Scientist: The target is a DUF2064 domain-containing protein from Oceanospirillaceae: MSQQTTLVIFCKRPLHGQGKQRIAATLGKDAAYQVACALLNCALEDSRSWPGPVVLSPGSESDREWAEDLLLMQYQVVPQCEGNLGHKLNYVDQLLRQQGASRLLFIGTDAPEHTERCYVEFDQLLQEHDIVLSPANDGGVTAMGGRQPWPALEGLPWSTPALGEQLGQACEASGFQVAFSSAGYDVDTEADLHRLLNSLAHDLRPARQQLLQLLKVLLDRKETG

The starting design is a 63-residue minibinder: SEEDEAFSFLHGDPEGRAALRFLRKLKKELERMGLSPEDVREIIVRTAIRLAEALKEEKRRRR

Folding the sequences together gives this model.
Amino acid sequence: MSQQTTLVIFCKRPLHGQGKQRIAATLGKDAAYQVACALLNCALEDSRSWPGPVVLSPGSESDREWAEDLLLMQYQVVPQCEGNLGHKLNYVDQLLRQQGASRLLFIGTDAPEHTERCYVEFDQLLQEHDIVLSPANDGGVTAMGGRQPWPALEGLPWSTPALGEQLGQACEASGFQVAFSSAGYDVDTEADLHRLLNSLAHDLRPARQQLLQLLKVLLDRKETG
Amino acid sequence: SEEDEAFSFLHGDPEGRAALRFLRKLKKELERMGLSPEDVREIIVRTAIRLAEALKEEKRRRR
Repeated sequence: MSQQTTLVIFCKRPLHGQGKQRIAATLGKDAAYQVACALLNCALEDSRSWPGPVVLSPGSESDREWAEDLLLMQYQVVPQCEGNLGHKLNYVDQLLRQQGASRLLFIGTDAPEHTERCYVEFDQLLQEHDIVLSPANDGGVTAMGGRQPWPALEGLPWSTPALGEQLGQACEASGFQVAFSSAGYDVDTEADLHRLLNSLAHDLRPARQQLLQLLKVLLDRKETG
Repeated sequence: SEEDEAFSFLHGDPEGRAALRFLRKLKKELERMGLSPEDVREIIVRTAIRLAEALKEEKRRRR
């Protein structure tokens, strides 16, 4: 084991009226904003437990200072470029590898159910395989690990149920050994929030407890009101 | 952990951003002074815990 895996967190600055549109549509813009902040907090919590280097990748250069202000430890901030998610991933991946990174694990902020055991699994599989993908409930992925430069990702069907399969196929076509880890669950709708009430019920991690408490307020308010 | 509780609070609190900006500036100053990464971490974590507790106490007093 020559080098620790770098955790790369793709995130967007939570702003009122932006992001989590399906939650905003059913629970309102304030609830969507609060959920986005709580989800980010969960990803940052995971970064503090991560044993290797951490990179925070905000959606644009204009959010660099915002991202730097979240730093506690030796984070690196690498803002995303313009383009679809595939182009953004290729850009950050290439930049970090040019700086000497060998294994990179990419996550977003939408999968708060990821446990410490999930992260151990991702890292262990990445020691034995070129590519590790955590399939998501919606056909995408909740984590993407690579110990080789990703192939061109721009042409993949991002934001569709076909993504995870075609991403795996593109990696295999490039000659990489691909492993699929345990499945994850992305949070996108109010129904996903109801699911979290059960899945996080016994989670002792402080950010997960804060998210759970927020959801109890938001979902109870709608149920009784 | 106490560290995780403090940072989860600061990241989730509306007033916590100012505390995080202060911690970032403090971290940069300690690094410029040549402190080891371990010493920088220790000071930052302890300061974060105290800032989180102070903010929690202030909010309790306002209620």

How does it sit?

Colleague: The binder's first helix lies against the target's Asn41, Glu45, Arg48 and Pro206. Its second meets the target's Glu68 and Asp69, and its third reaches Met73 in a target loop. Every structure and binding effect here is computed, not measured.

Scientist: What do Asp4Asn in the binder's first helix and Arg41Glu in its third do together?

Colleague: They are predicted to weaken binding. Asp4 forms a salt bridge with the target's Arg48, and the binder's Arg41 rests against the target's Met73. The variant cannot be placed reliably, and neither mutation can be singled out.

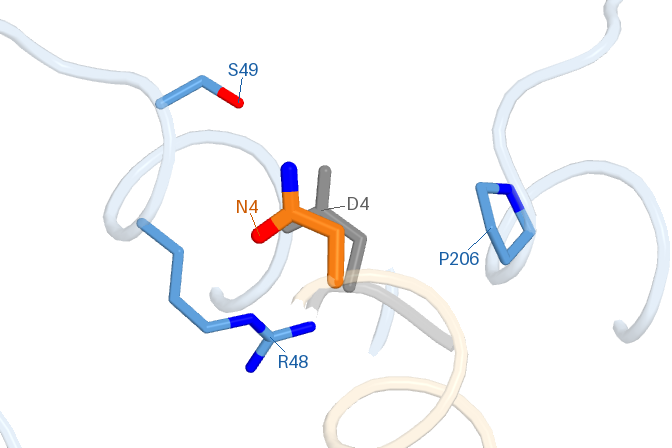
Asp4Asn near the target's Arg48, Ser49 and Pro206, with the old side chain gray, the new one orange and target residues blue. In every panel, a dashed line is a polar contact in that particular model; some don't hold up in repeat predictions, and the text doesn't count them.

Scientist: And Asp4Asn alone?

Colleague: The modelled interaction gets weaker, again with an uncertain pose. Neutral asparagine cannot keep the salt bridge to the target's Arg48, which may matter in this sequence.

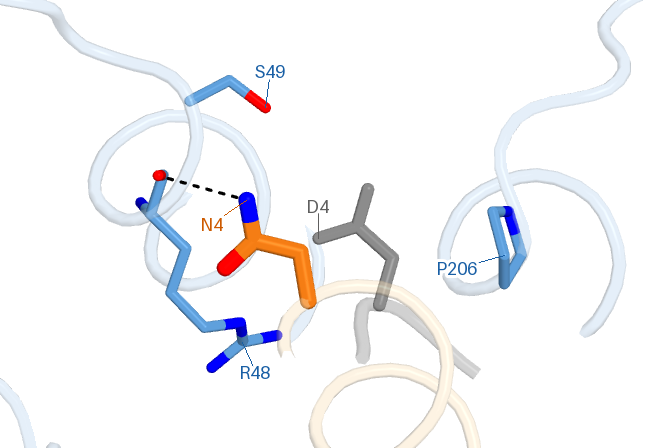
Asp4Asn with the target's Arg48, Ser49 and Pro206.

Scientist: What about its neighbour, Glu3Ala?

Colleague: Predicted binding is much weaker, and no dependable pose emerges. Glu3 has no consistent contact with the target, so the contacts leave this unexplained.

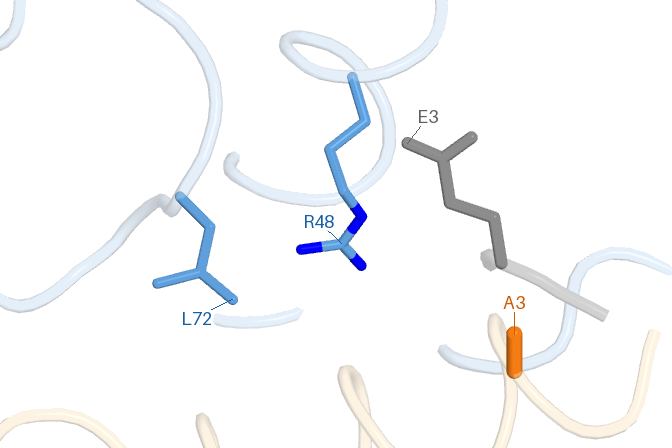
Glu3Ala with the target's Arg48 and Leu72.

Scientist: How do Arg17Met and Lys27Arg fare in the second helix?

Colleague: The pair is predicted to strengthen binding, and this variant becomes the parent sequence. Arg17 sits near the target's similarly charged Arg13, whereas Met17 nestles against the target's Leu70. Position 27 trades contact with the target's Met73 for a hydrogen bond to its Leu72 backbone. Less repulsion, nonpolar packing or the new bond could each contribute.

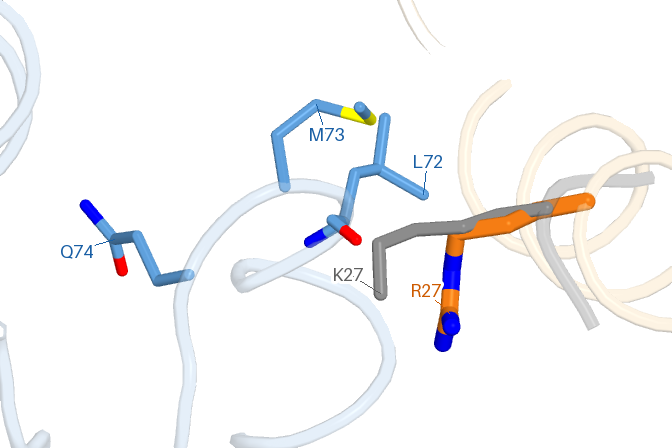
Lys27Arg with the target's Leu72, Met73 and Gln74.

Scientist: And Leu23Ile, in the same helix?

Colleague: It is predicted to weaken binding sharply. Leu23 lies against the target's Leu72, while the variant has no trustworthy placement. Isoleucine branches closer to the backbone, which may spoil the fit.

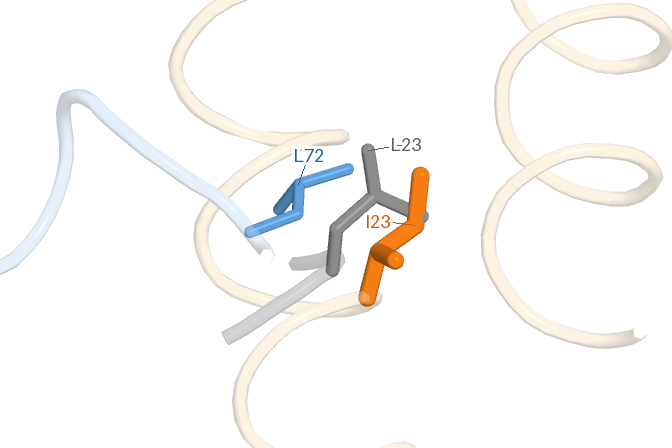
Leu23Ile with the target's Leu72.

Scientist: What does Asp4Tyr do?

Colleague: The modelled interaction gets far weaker. The ring lies across the target's Glu45, Arg48 and Pro206, and the binder's His11 gains contact with the target's Leu70, but the salt bridge goes. A bulky aromatic may suit this charged patch poorly.

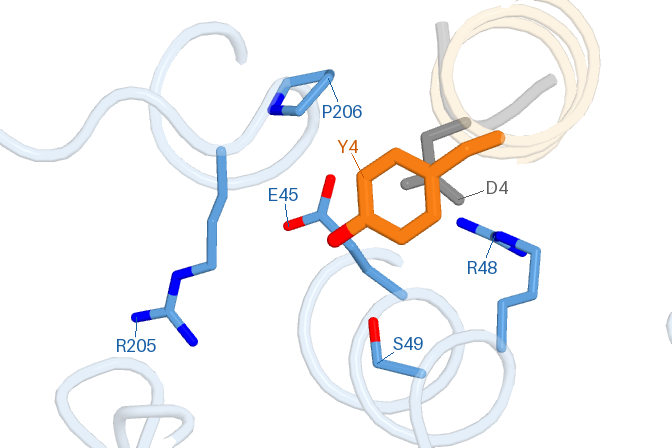
Asp4Tyr with the target's Glu45, Arg48 and Pro206.

Scientist: And Asp4Asn, now alongside Met17 and Arg27?

Colleague: Here it is predicted to strengthen binding, so it joins the parent sequence. Asn4 gives up the salt bridge and only grazes the target's Arg48 and Ser49, which doesn't explain the gain. The same mutation can go either way depending on the surrounding sequence.

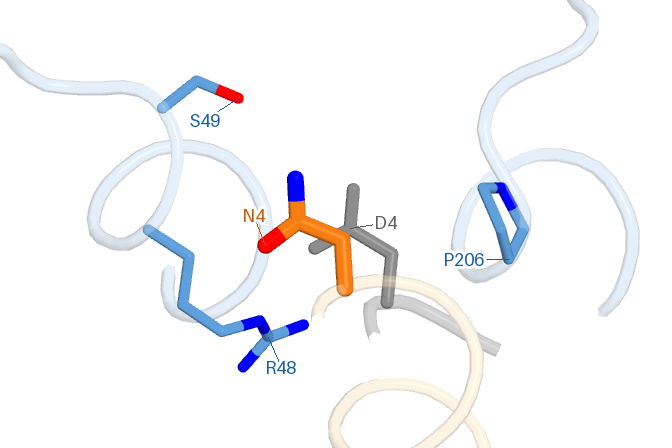
Asp4Asn with the target's Arg48, Ser49 and Pro206.

Scientist: What about Phe7Leu, a turn along the first helix?

Colleague: Predicted binding weakens. Both side chains touch the target's Arg48 and Leu72, but the binder's Arg24 loses its salt bridge to the target's Glu65. Perhaps the smaller leucine lets the binder shift.

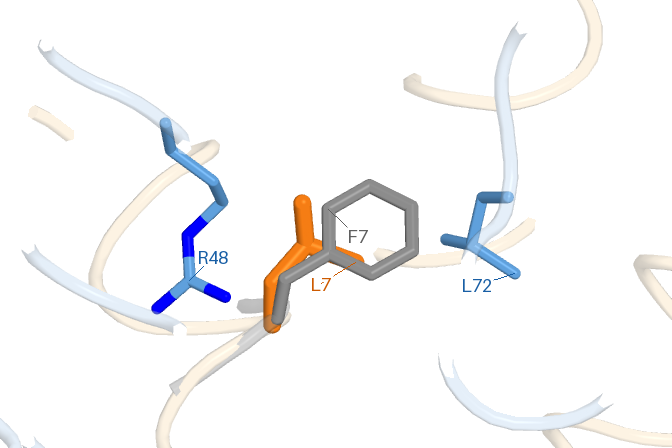
Phe7Leu with the target's Arg48 and Leu72.

Scientist: How about Glu31Phe in the second helix with Arg41Met in the third?

Colleague: Together they make the modelled interaction weaker. Position 31 only brushes the target's Met73 either way. The binder's Arg41 has no persistent contact in this parent sequence, while Met41 meets Met73. That added packing doesn't account for the decline, and either mutation could be responsible.

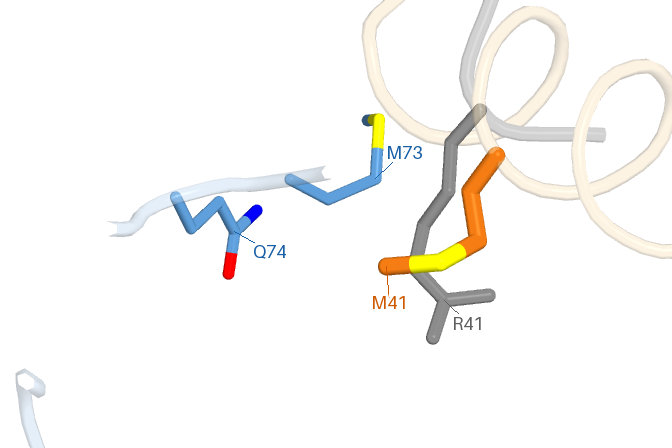
Arg41Met with the target's Met73 and Gln74.

Scientist: And Arg24Val, in the second helix?

Colleague: It is predicted to weaken binding greatly. Arg24 forms salt bridges with the target's Glu65, Glu68 and Asp69, whereas short, uncharged valine merely touches Asp69. The binder's His11 also loses its hydrogen bond to the target's Arg48, though it gains contact with Leu70. The acidic cluster probably needs a positive partner.

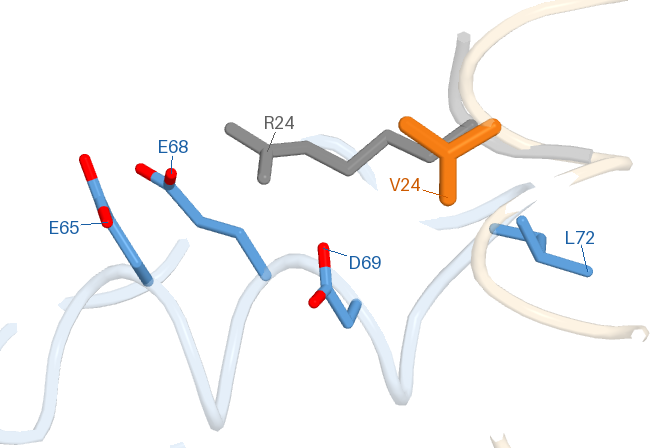
Arg24Val with the target's Glu65, Glu68 and Asp69.

Scientist: What happens with Phe7Tyr?

Colleague: The modelled interaction weakens. Tyrosine keeps phenylalanine's contacts with the target's Arg48 and Leu72, so they reveal no cause. Given the leucine result, this spot may be sensitive to both shape and polarity.

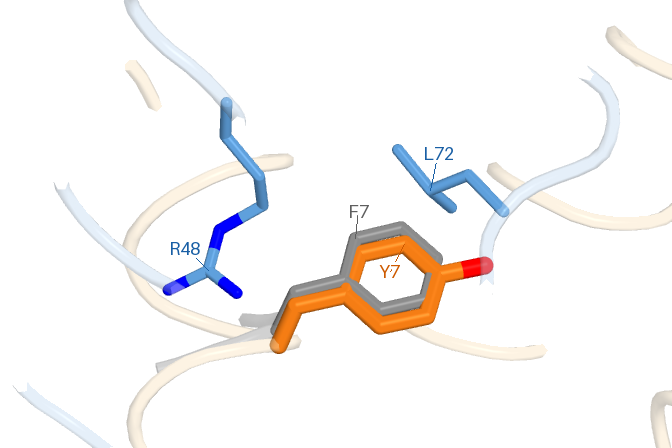
Phe7Tyr with the target's Arg48 and Leu72.

Scientist: And next door, Ser8Val?

Colleague: The modelled interaction gets stronger, and Val8 enters the parent sequence. Serine's hydrogen bonds to the target's Glu45, Arg48 and Gln210 go. Valine keeps the backbone hydrogen bond to the target's Asn41 and the packing with Pro206 and Ala207, and now leans on Glu45. Meanwhile the binder's Asn4 gains hydrogen bonds to Glu45 and Arg48. Valine seems to fill a small hollow while asparagine takes over the polar partners.

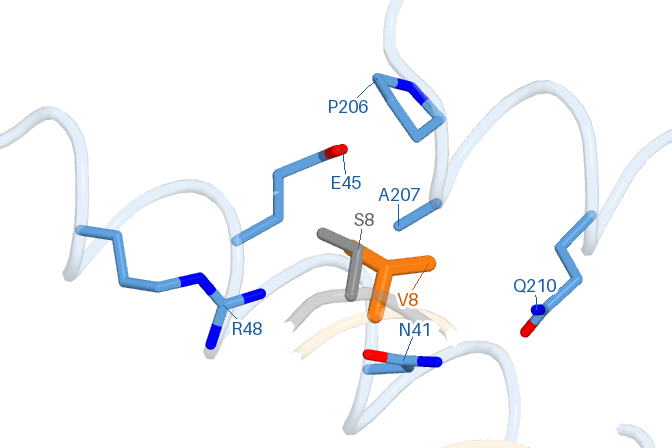
Ser8Val with the target's Asn41, Glu45, Arg48, Pro206, Ala207 and Gln210.

Scientist: What does Val8Phe do?

Colleague: Predicted binding falls steeply, and the pose becomes uncertain. The space valine occupies between the target's Glu45, Pro206 and Ala207 is probably too tight for a ring.

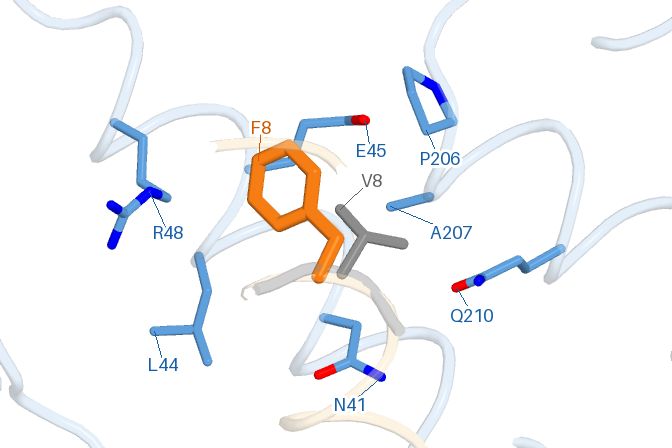
Val8Phe with the target's Asn41, Glu45, Pro206 and Ala207.

Scientist: And Ile44Val, in the binder's third helix?

Colleague: Predicted binding is essentially unchanged, and Ile44 stays. Both residues rest against the target's Met73, so the extra carbon seems to matter little.

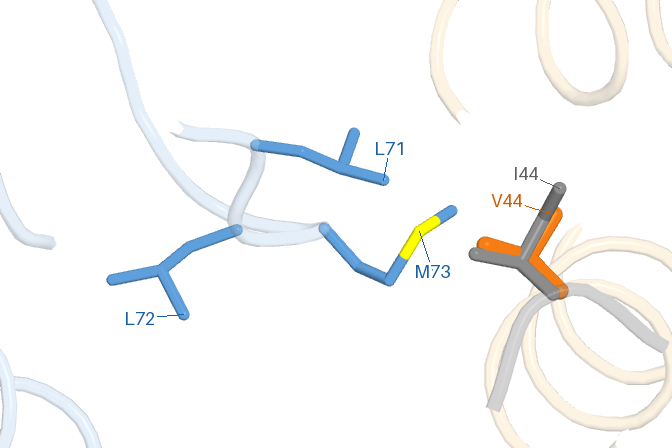
Ile44Val with the target's Leu71, Leu72 and Met73.

Scientist: How does Val8His fare?

Colleague: It is predicted to weaken binding substantially. Histidine adds a hydrogen bond to the target's Asn41 and touches Gln210, but leaves Glu45. The binder's Asn4 also loses Glu45, and its Glu5 loses the target's Pro206. As with phenylalanine, bulk is the likely problem.

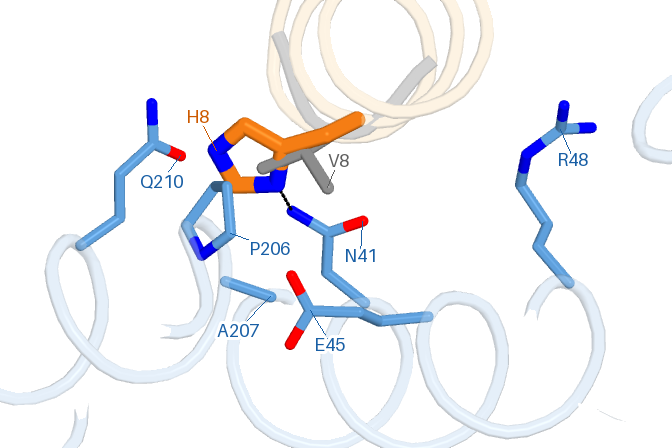
Val8His with the target's Asn41, Glu45, Pro206 and Gln210.

Scientist: What about Asn4Tyr with Arg24Glu?

Colleague: The modelled interaction gets much weaker, with no reliable pose. Tyrosine replaces the asparagine that hydrogen-bonds to the target's Glu45 and Arg48, and glutamate puts negative charge where Arg24 meets the acidic cluster. Both are plausible causes, and this variant cannot separate them.

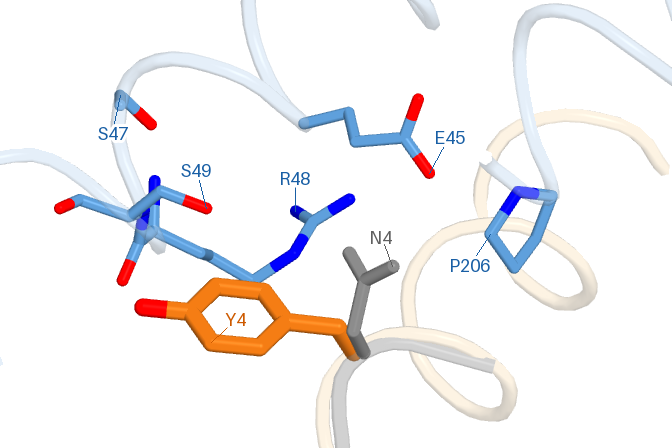
Asn4Tyr, laid onto the parent sequence's pose, with the target's Glu45, Arg48 and Pro206.

Scientist: And Glu5Arg, in the first helix?

Colleague: The modelled interaction is about the same, so Glu5 remains. Either side chain lies against the target's Pro206, suggesting that this contact is indifferent to charge.

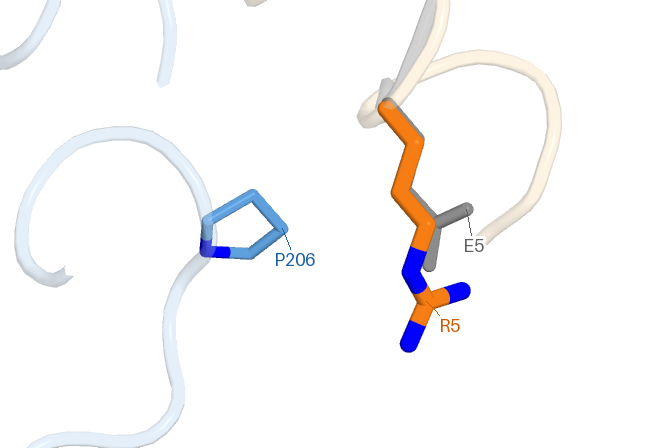
Glu5Arg with the target's Pro206.

Scientist: What does Arg24Pro do?

Colleague: It is predicted to weaken binding severely. Proline touches the target's Leu71 but loses the salt bridges to Glu65, Glu68 and Asp69. Like valine it lacks the positive charge, and it may also distort the helix.

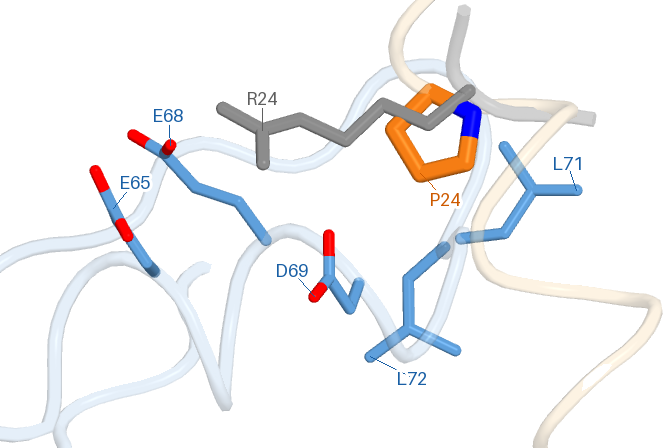
Arg24Pro with the target's Glu65, Glu68, Asp69 and Leu71.

Scientist: Which design comes out best overall?

Colleague: The one carrying Asp4Asn, Ser8Val, Arg17Met and Lys27Arg, which has a confidently modelled interface and far stronger predicted binding than the start: SEENEAFVFLHGDPEGMAALRFLRKLRKELERMGLSPEDVREIIVRTAIRLAEALKEEKRRRR

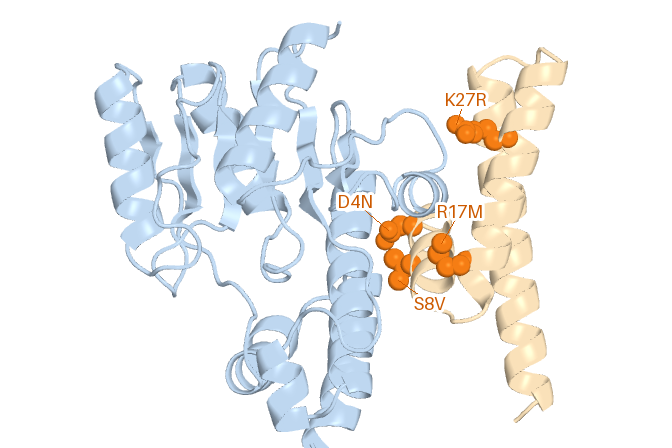
The whole final complex, with the target pale blue, the binder pale orange and side chains that differ from the start as orange spheres.

Scientist: So what does this target want from a binder?

Colleague: In the first helix, the predictions favor compact, nonpolar Val8 against the target's Pro206 and Ala207, and phenylalanine at 7 against its Arg48. They favor small, polar Asn4 beside the target's Glu45 and Arg48, though it helps only once Met17 and Arg27 are present. The binder's His11, never varied, hydrogen-bonds to the target's Leu70 backbone.

In the second helix, they favor long, positive Arg24 facing the target's Glu65, Glu68 and Asp69, and leucine at 23. Met17, against the target's Leu70, is favored together with Arg27, although Arg27's hydrogen bond is not among the final design's contacts. The binder's Arg41 and Ile44 cover the target's Met73, and positions 5 and 44 tolerate the mutations tried.

The predictions argue against rings at 4 or 8, leucine or tyrosine at 7, isoleucine at 23, alanine at 3, and losing the positive charge at 24.